Shaping a minibinder against ribose 5-phosphate isomerase B

A histidine sits on a helix of our target, offering a ring that a partner can both lean against and hydrogen-bond to. Elsewhere in the site, a loop presents a greasy leucine. The target is ribose 5-phosphate isomerase B from Bacillota, and the binder is a three-helix miniprotein of 70 residues. Every structure and verdict here is a computed prediction, with no experiment behind it.

The target sequence: MKIALACDHAGFHLKEQLKQYLLDLGHKVEDVGTFSTESCHYPLFSAKAANLVKDGVAQLGIIICATGEGVAIAANKIKGVRAGVGYNNEVARLMREHNDANVITFGALSTTFEEAKERVNIFLNAEFQGGRHALRVQMSKDVEK

The starting binder: GRRRDRQINQAIFEIGRFISERNIAELERALDELERLVDEADEDDDEELIDFAREVIRLARRRLRQLMAA

Co-folded model of the target and the binder:
Amino acid sequence: MKIALACDHAGFHLKEQLKQYLLDLGHKVEDVGTFSTESCHYPLFSAKAANLVKDGVAQLGIIICATGEGVAIAANKIKGVRAGVGYNNEVARLMREHNDANVITFGALSTTFEEAKERVNIFLNAEFQGGRHALRVQMSKDVEK
Amino acid sequence: GRRRDRQINQAIFEIGRFISERNIAELERALDELERLVDEADEDDDEELIDFAREVIRLARRRLRQLMAA
């Protein structure tokens, strides 16, 4: 599948490690940056990745910043995007299964590559369960304009 | 000034790298360097970057303690 990637400079190395891992698994990646160690404004990169998901260019997105929170907030401003912070294995699974999340975020300052790799595998392989969860996802979509 | 801003940005990049790699020794060294750079900052430095660097130090020191305790 095609996966959108974005980060700020604190998340650069983790993004590059995840990028290589996804390519090794046979996925396609659309990497929107950042691409250097220079300071950058994470909302711009988060919105770029989120728009790729909104427009159907990428099926899922992975976005990294210092804590993972700011990029999740920014991504959720894009209509049709449901971003969750992947702070452990259980939420990485539940955000897909219960919430039909299409973007997962990580905090570079709290996440090792091995932790992120495991959560990415969970996120990519979990499926939305529908059923009673579909109503709540639709209600969340309805609060968007 | 600009030289210190580049050093700060590089240290932040390295802190993220060493956390990703679970490299405790290098993480501690990079944090010591970032703290030194912030302590030496003056009116010619980017104030927003210095404030961000202080947050990075706080959060990454907490993470370092977690990694050392594991």

The histidine is the target's H13 and the leucine its L109. From the binder's first helix, R17 and E21 meet target H13, F13 rests on target F12 and T37, and N9 and I12 reach target H9. Binder S20 hydrogen-bonds to target Q17 and, backbone to backbone, to F113. Binder I19 joins V56 and L59 of the third helix around target L109, while binder R63 forms a salt bridge with target E115.

Would R22D with D39R help or hurt the interaction with the target? It is predicted to help. In a binder loop, R22 lies against target T112, which the shorter aspartate only grazes. Position 39, in the second helix, has no lasting contact either way, and binder S20 gains one with target L14. The smaller loop residue may let the helix end settle, though neither mutation can be credited alone. Both are carried forward.

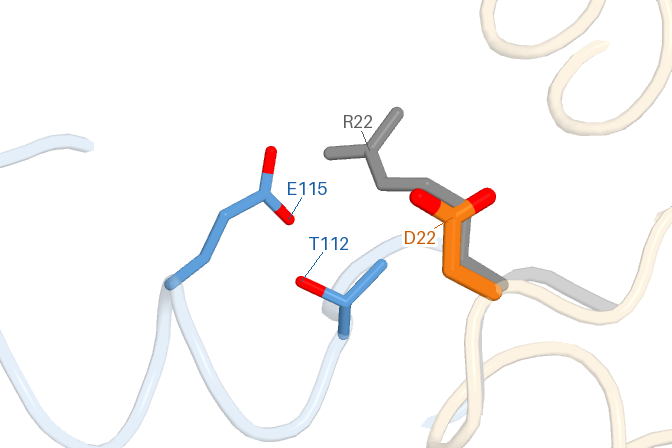
R22D beside target T112 and E115, with the old side chain gray, the new one orange and the target's residues blue. Throughout, dashed lines are the polar contacts of just the one model drawn; the text counts only contacts that most of the models share.

Do I19Y and E21N make this a better or a worse binder? A far worse one, by prediction. Before the change, I19 touches target L109 and E21 hydrogen-bonds to target H13; afterward, the binder cannot be placed reliably. Tyrosine may crowd the leucine, or asparagine may fall short of the histidine.

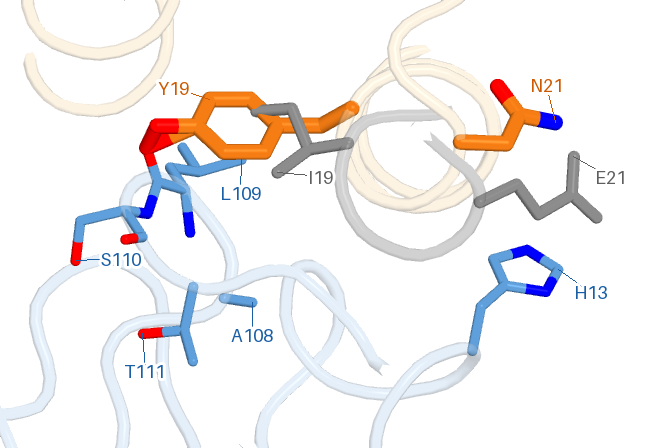
I19Y and E21N with target H13 and the loop around L109.

Is the variant with F13Y, F18Y and S20N predicted to improve on the running best? No, it is a step backward. Along the first helix, Y13 adds a hydrogen bond to target H13, and position 18 stays out of steady contact. N20 trades the bond to target Q17 for bonds to the backbone of A108 and T111. Meanwhile, binder N9 and I12 let go of target H9. These mixed changes do not clearly explain the decline.

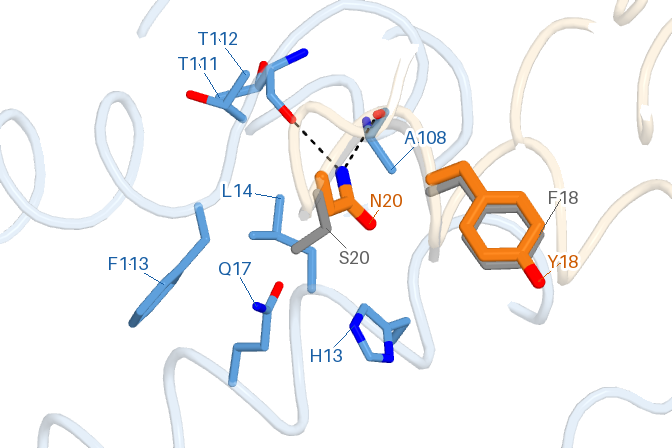
S20N and F18Y with target residues including Q17, A108 and T111.

Should we class I19N with S20E as affinity-enhancing, affinity-reducing or neutral? Strongly affinity-reducing, in the prediction, with no trustworthy bound arrangement. A polar asparagine probably suits target L109 poorly, and glutamate brings length and charge to where the small S20 fits between target L14 and Q17. Either could be responsible.

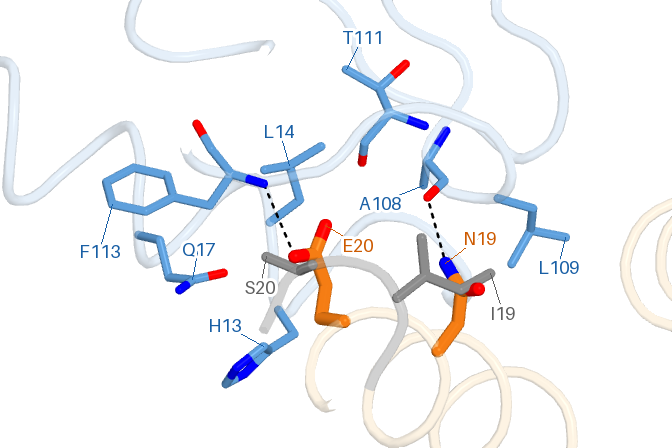
S20E and I19N near target L14, Q17 and L109.

Would I12W and V56L help or hurt? They are expected to hurt badly. Binder I12 sits against target H9 and A10, and binder V56 against target L109, but the variant's position is too uncertain to read contacts from. Both replacements remain hydrophobic, so extra bulk is a plausible cause.

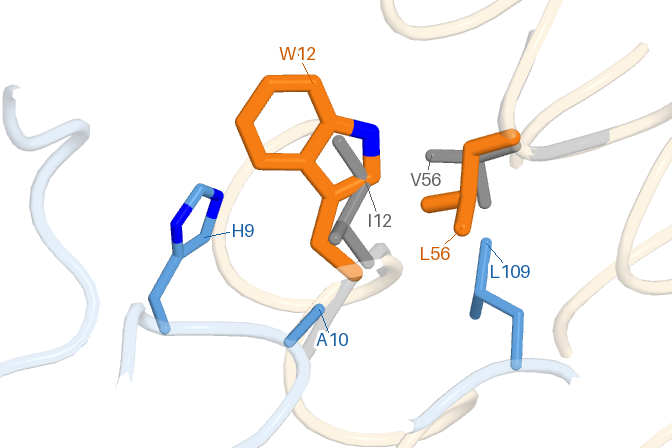
I12W and V56L laid onto the running best's pose, with target H9, A10 and L109.

Do G16A and S20N give us a better or a worse binder? A better one, as modelled. Alanine generally steadies a helix more than glycine does, and A16 brushes target A108 and L109 as well as A10. N20 again gives up target Q17 to bond with the backbone of A108 and T111, a job that suits an amide able to donate and accept hydrogen bonds.

Binder F13, D22 and F52 gain packing against target H13, T112 and H9 respectively. Binder N9 and I12 again release target H9, so that loss need not spoil a design. Since S20N also appears in a losing variant, its company seems to matter. G16A and S20N join the running best.

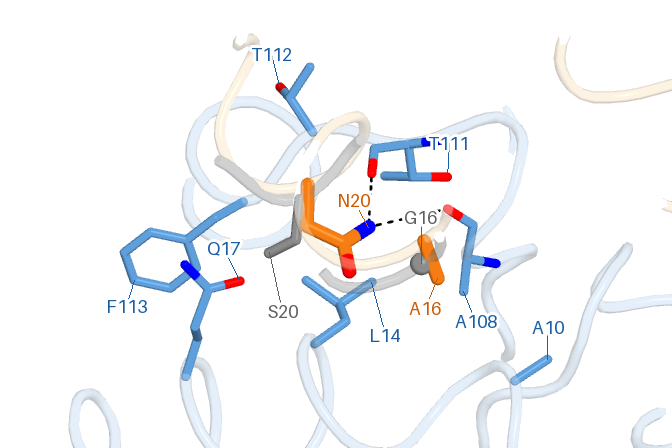
S20N and G16A among target A10, L14, A108, T111 and F113.

Is F13Y with I15V predicted to be an improvement? No, it is a long step backward, and no dependable complex emerges. In the running best, F13 lies against target F12, H13 and T37, while I15, on the same helix, only skims target L109. Those contacts hardly explain so large a response to two modest changes.

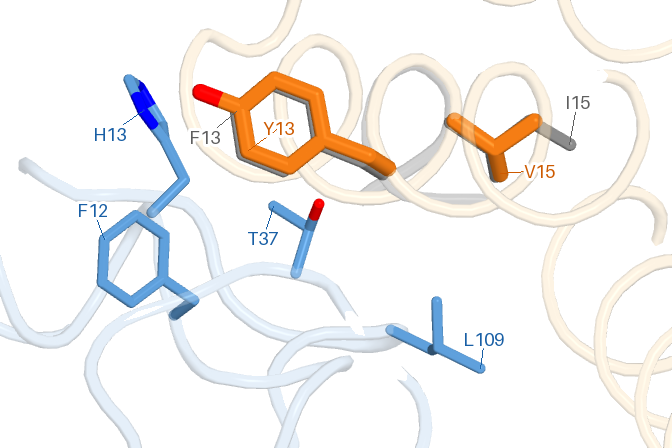
F13Y and I15V overlaid on the running best's pose, with target F12, H13, T37 and L109.

Does I15V with E48D enhance affinity, reduce it or leave it alone? It sharply reduces predicted affinity and leaves the binder's placement unresolved. Binder I15 has only its glancing touch on target L109, and E48, in the third helix, has no regular partner on the target. Shortening them may disturb the binder's own structure.

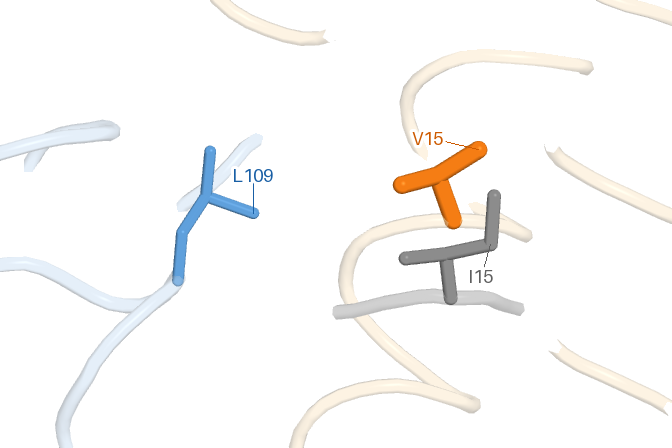
I15V beside target L109.

Would R17Y, D22S and R63Y together help or hurt? They hurt greatly in the computation, which finds no convincing fit. Binder R17 normally lies on target H13, and binder D22 on target T112. Binder R63 bonds to the backbone of target S110 and pairs with E115. Tyrosine cannot supply that positive charge, which is one possible cause among several.

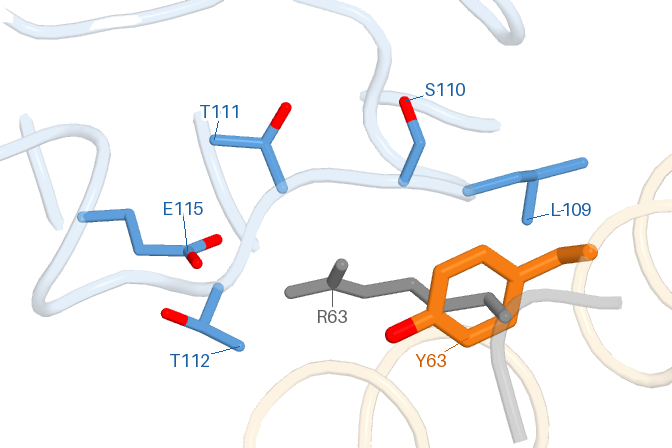
R63Y with target S110, E115 and their neighbours.

Do F13K, E21T and R63Y produce a better or a worse binder? A much worse one is predicted, with no settled position on the target. The mutations remove the ring against target F12, the carboxylate bonded to target H13 and the arginine paired with target E115. We cannot tell which loss matters most.

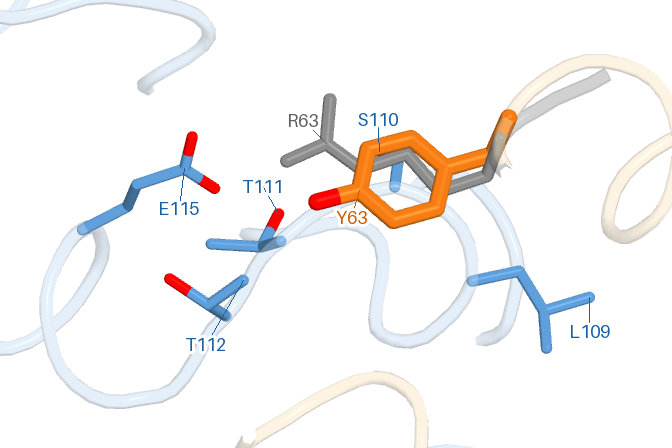
R63Y laid onto the running best's pose, near target S110 and E115.

Is F13Y with N23D predicted to beat the running best? No, they are roughly equal. Y13 gains a hydrogen bond to target H13 but loses the packing on target F12, and binder N20 slips off target H13. Loop position 23 holds no steady contact in either form. Gains and losses may cancel, and the running best stands.

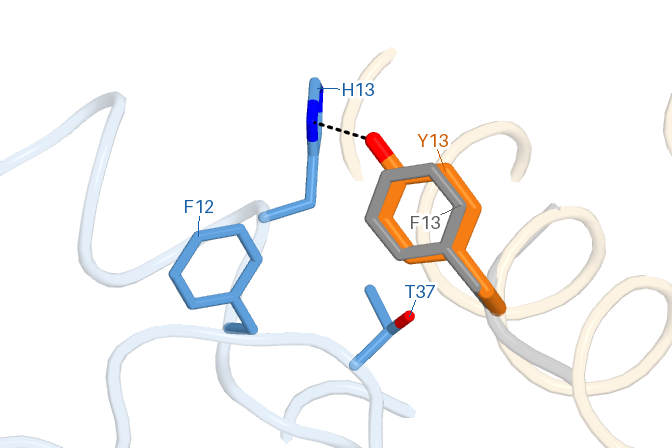
F13Y with target F12, H13 and T37.

How would you class L31I with D44N: affinity-enhancing, affinity-reducing or neutral? Heavily affinity-reducing, as computed. Position 31 lies in the binder's second helix and 44 in a loop, and neither engages the target steadily before or after. The contacts offer no explanation, though a branched isoleucine or a lost loop charge could unsettle the fold.

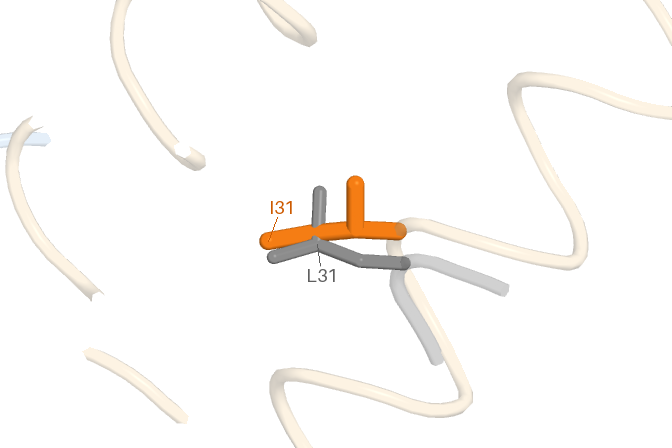
L31I, with no target residue close enough to be drawn.

Would F13T and I15F help or hurt the interaction? They are predicted to hurt severely, and the new contacts cannot be read with confidence. Threonine is probably too small to cover target F12, H13 and T37 as the ring does, and phenylalanine may be too large for the spot beside target L109.

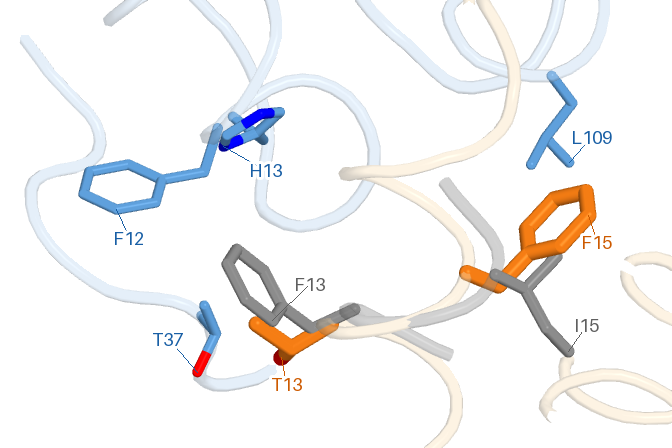
F13T and I15F overlaid on the running best's pose, with target F12, H13, T37 and L109.

Is the binder better or worse with F13Y and E40Q? Neither; its predicted binding stays comparable. Y13 again exchanges packing on target F12 for a hydrogen bond to target H13, while position 40, in the second helix, stays outside the interface. Tyrosine looks like an acceptable substitute here, but neither mutation is kept.

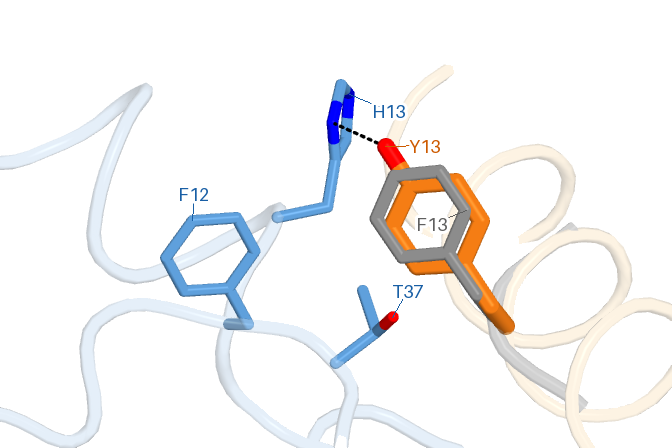
F13Y beside target F12, H13 and T37.

Should we expect F13D, I15E and D22F to improve on the running best? No, the prediction falls far behind and yields no credible docking. Acids replace the hydrophobic groups by target F12 and L109, and a large ring replaces the aspartate on target T112. Charge is costly to bury, which may contribute.

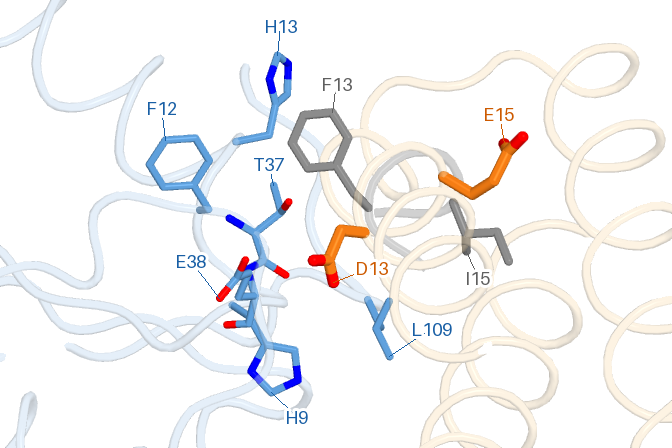
F13D and I15E laid onto the running best's pose, with target residues including F12, H13, T37 and L109.

Are F13Q and R17H together affinity-enhancing, affinity-reducing or neutral? Markedly affinity-reducing, by prediction, with the bound geometry left in doubt. Both original binder residues press against target H13. Glutamine lacks phenylalanine's broad aromatic face and histidine lacks arginine's reach, so the pair may cover that histidine poorly.

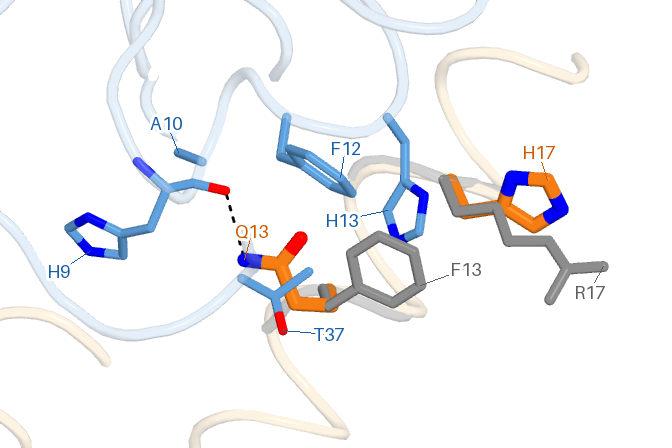
F13Q and R17H near target F12, H13 and T37.

Would R17K with E21G help or hurt? Hurt, and by a lot, in a prediction that settles on no clear complex. Lysine keeps the charge of R17 but lacks the flat end that may suit its packing on target H13. Glycine removes the side chain that hydrogen-bonds to the same histidine, and may also loosen the helix.

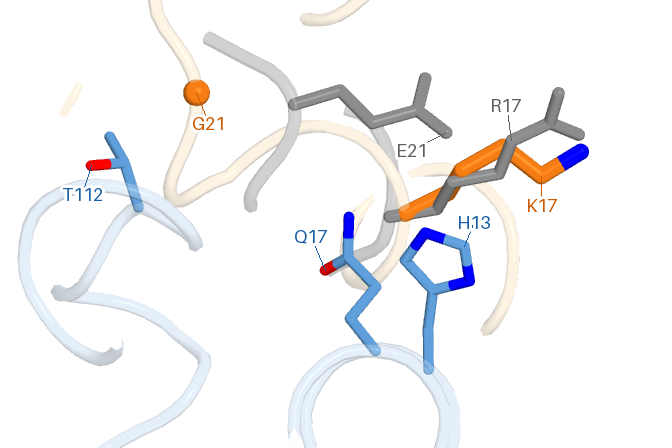
R17K and E21G overlaid on the running best's pose, with target H13, Q17 and T112.

Do F13Y, I15V and A60S turn this into a better or a worse binder? A better binder, the prediction says, and all three are kept. Y13 now hydrogen-bonds to target H13 while retaining its packing on F12, H13 and T37. V15 loses its light touch on target L109, and S60, in the third helix, gains one where alanine had none. Binder N20 stops packing against target H13.

Recall that F13Y with I15V fares very badly on this same running best. A60S is the only difference, so it accounts for the rescue in this combination. So faint a contact hardly explains why; perhaps serine adjusts how the binder's helices meet.

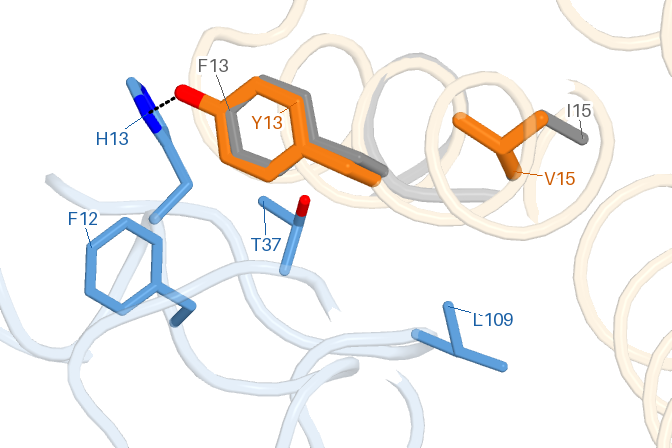
F13Y and I15V with target F12, H13, T37 and L109.

That variant is the overall best. It carries F13Y, I15V, G16A, S20N, R22D, D39R and A60S, has a confidently modelled interface, and is predicted to bind far better than the start.

The final binder: GRRRDRQINQAIYEVARFINEDNIAELERALDELERLVREADEDDDEELIDFAREVIRLSRRRLRQLMAA

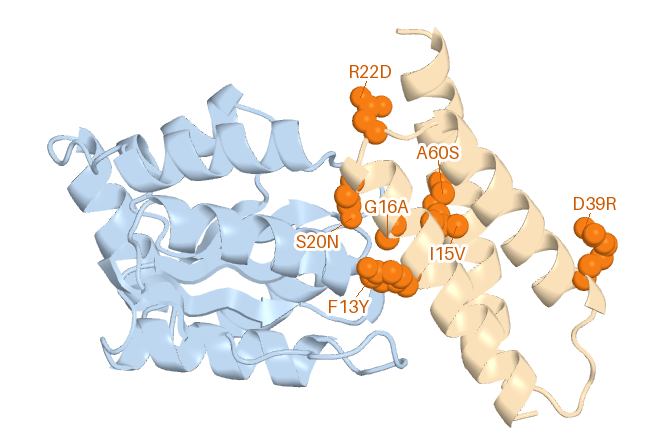
The whole final complex, with the target pale blue, the binder pale orange and the side chains that differ from the start as orange spheres.

So what does this target want? Around its H13, the predictions favor an aromatic ring at binder position 13, phenylalanine or tyrosine, supported by R17 and E21. Around its L109, they favor the aliphatic binder residues I19, V56 and L59. They also favor a small alanine at 16 paired with an asparagine at 20 that bonds to the target's loop backbone. At the edges, binder D22 rests on target T112, binder F52 covers target H9 and A66, and binder R63 offers a positive charge to target E115.

The predictions disfavor variants that lose the ring at binder position 13, replace I19, R17, E21 or R63, or add bulk at 12 and 56, although each warning comes from mutations made in combination. They also favor care away from the interface, where even conservative changes can sink a design, and where a mutation's worth can depend on what accompanies it.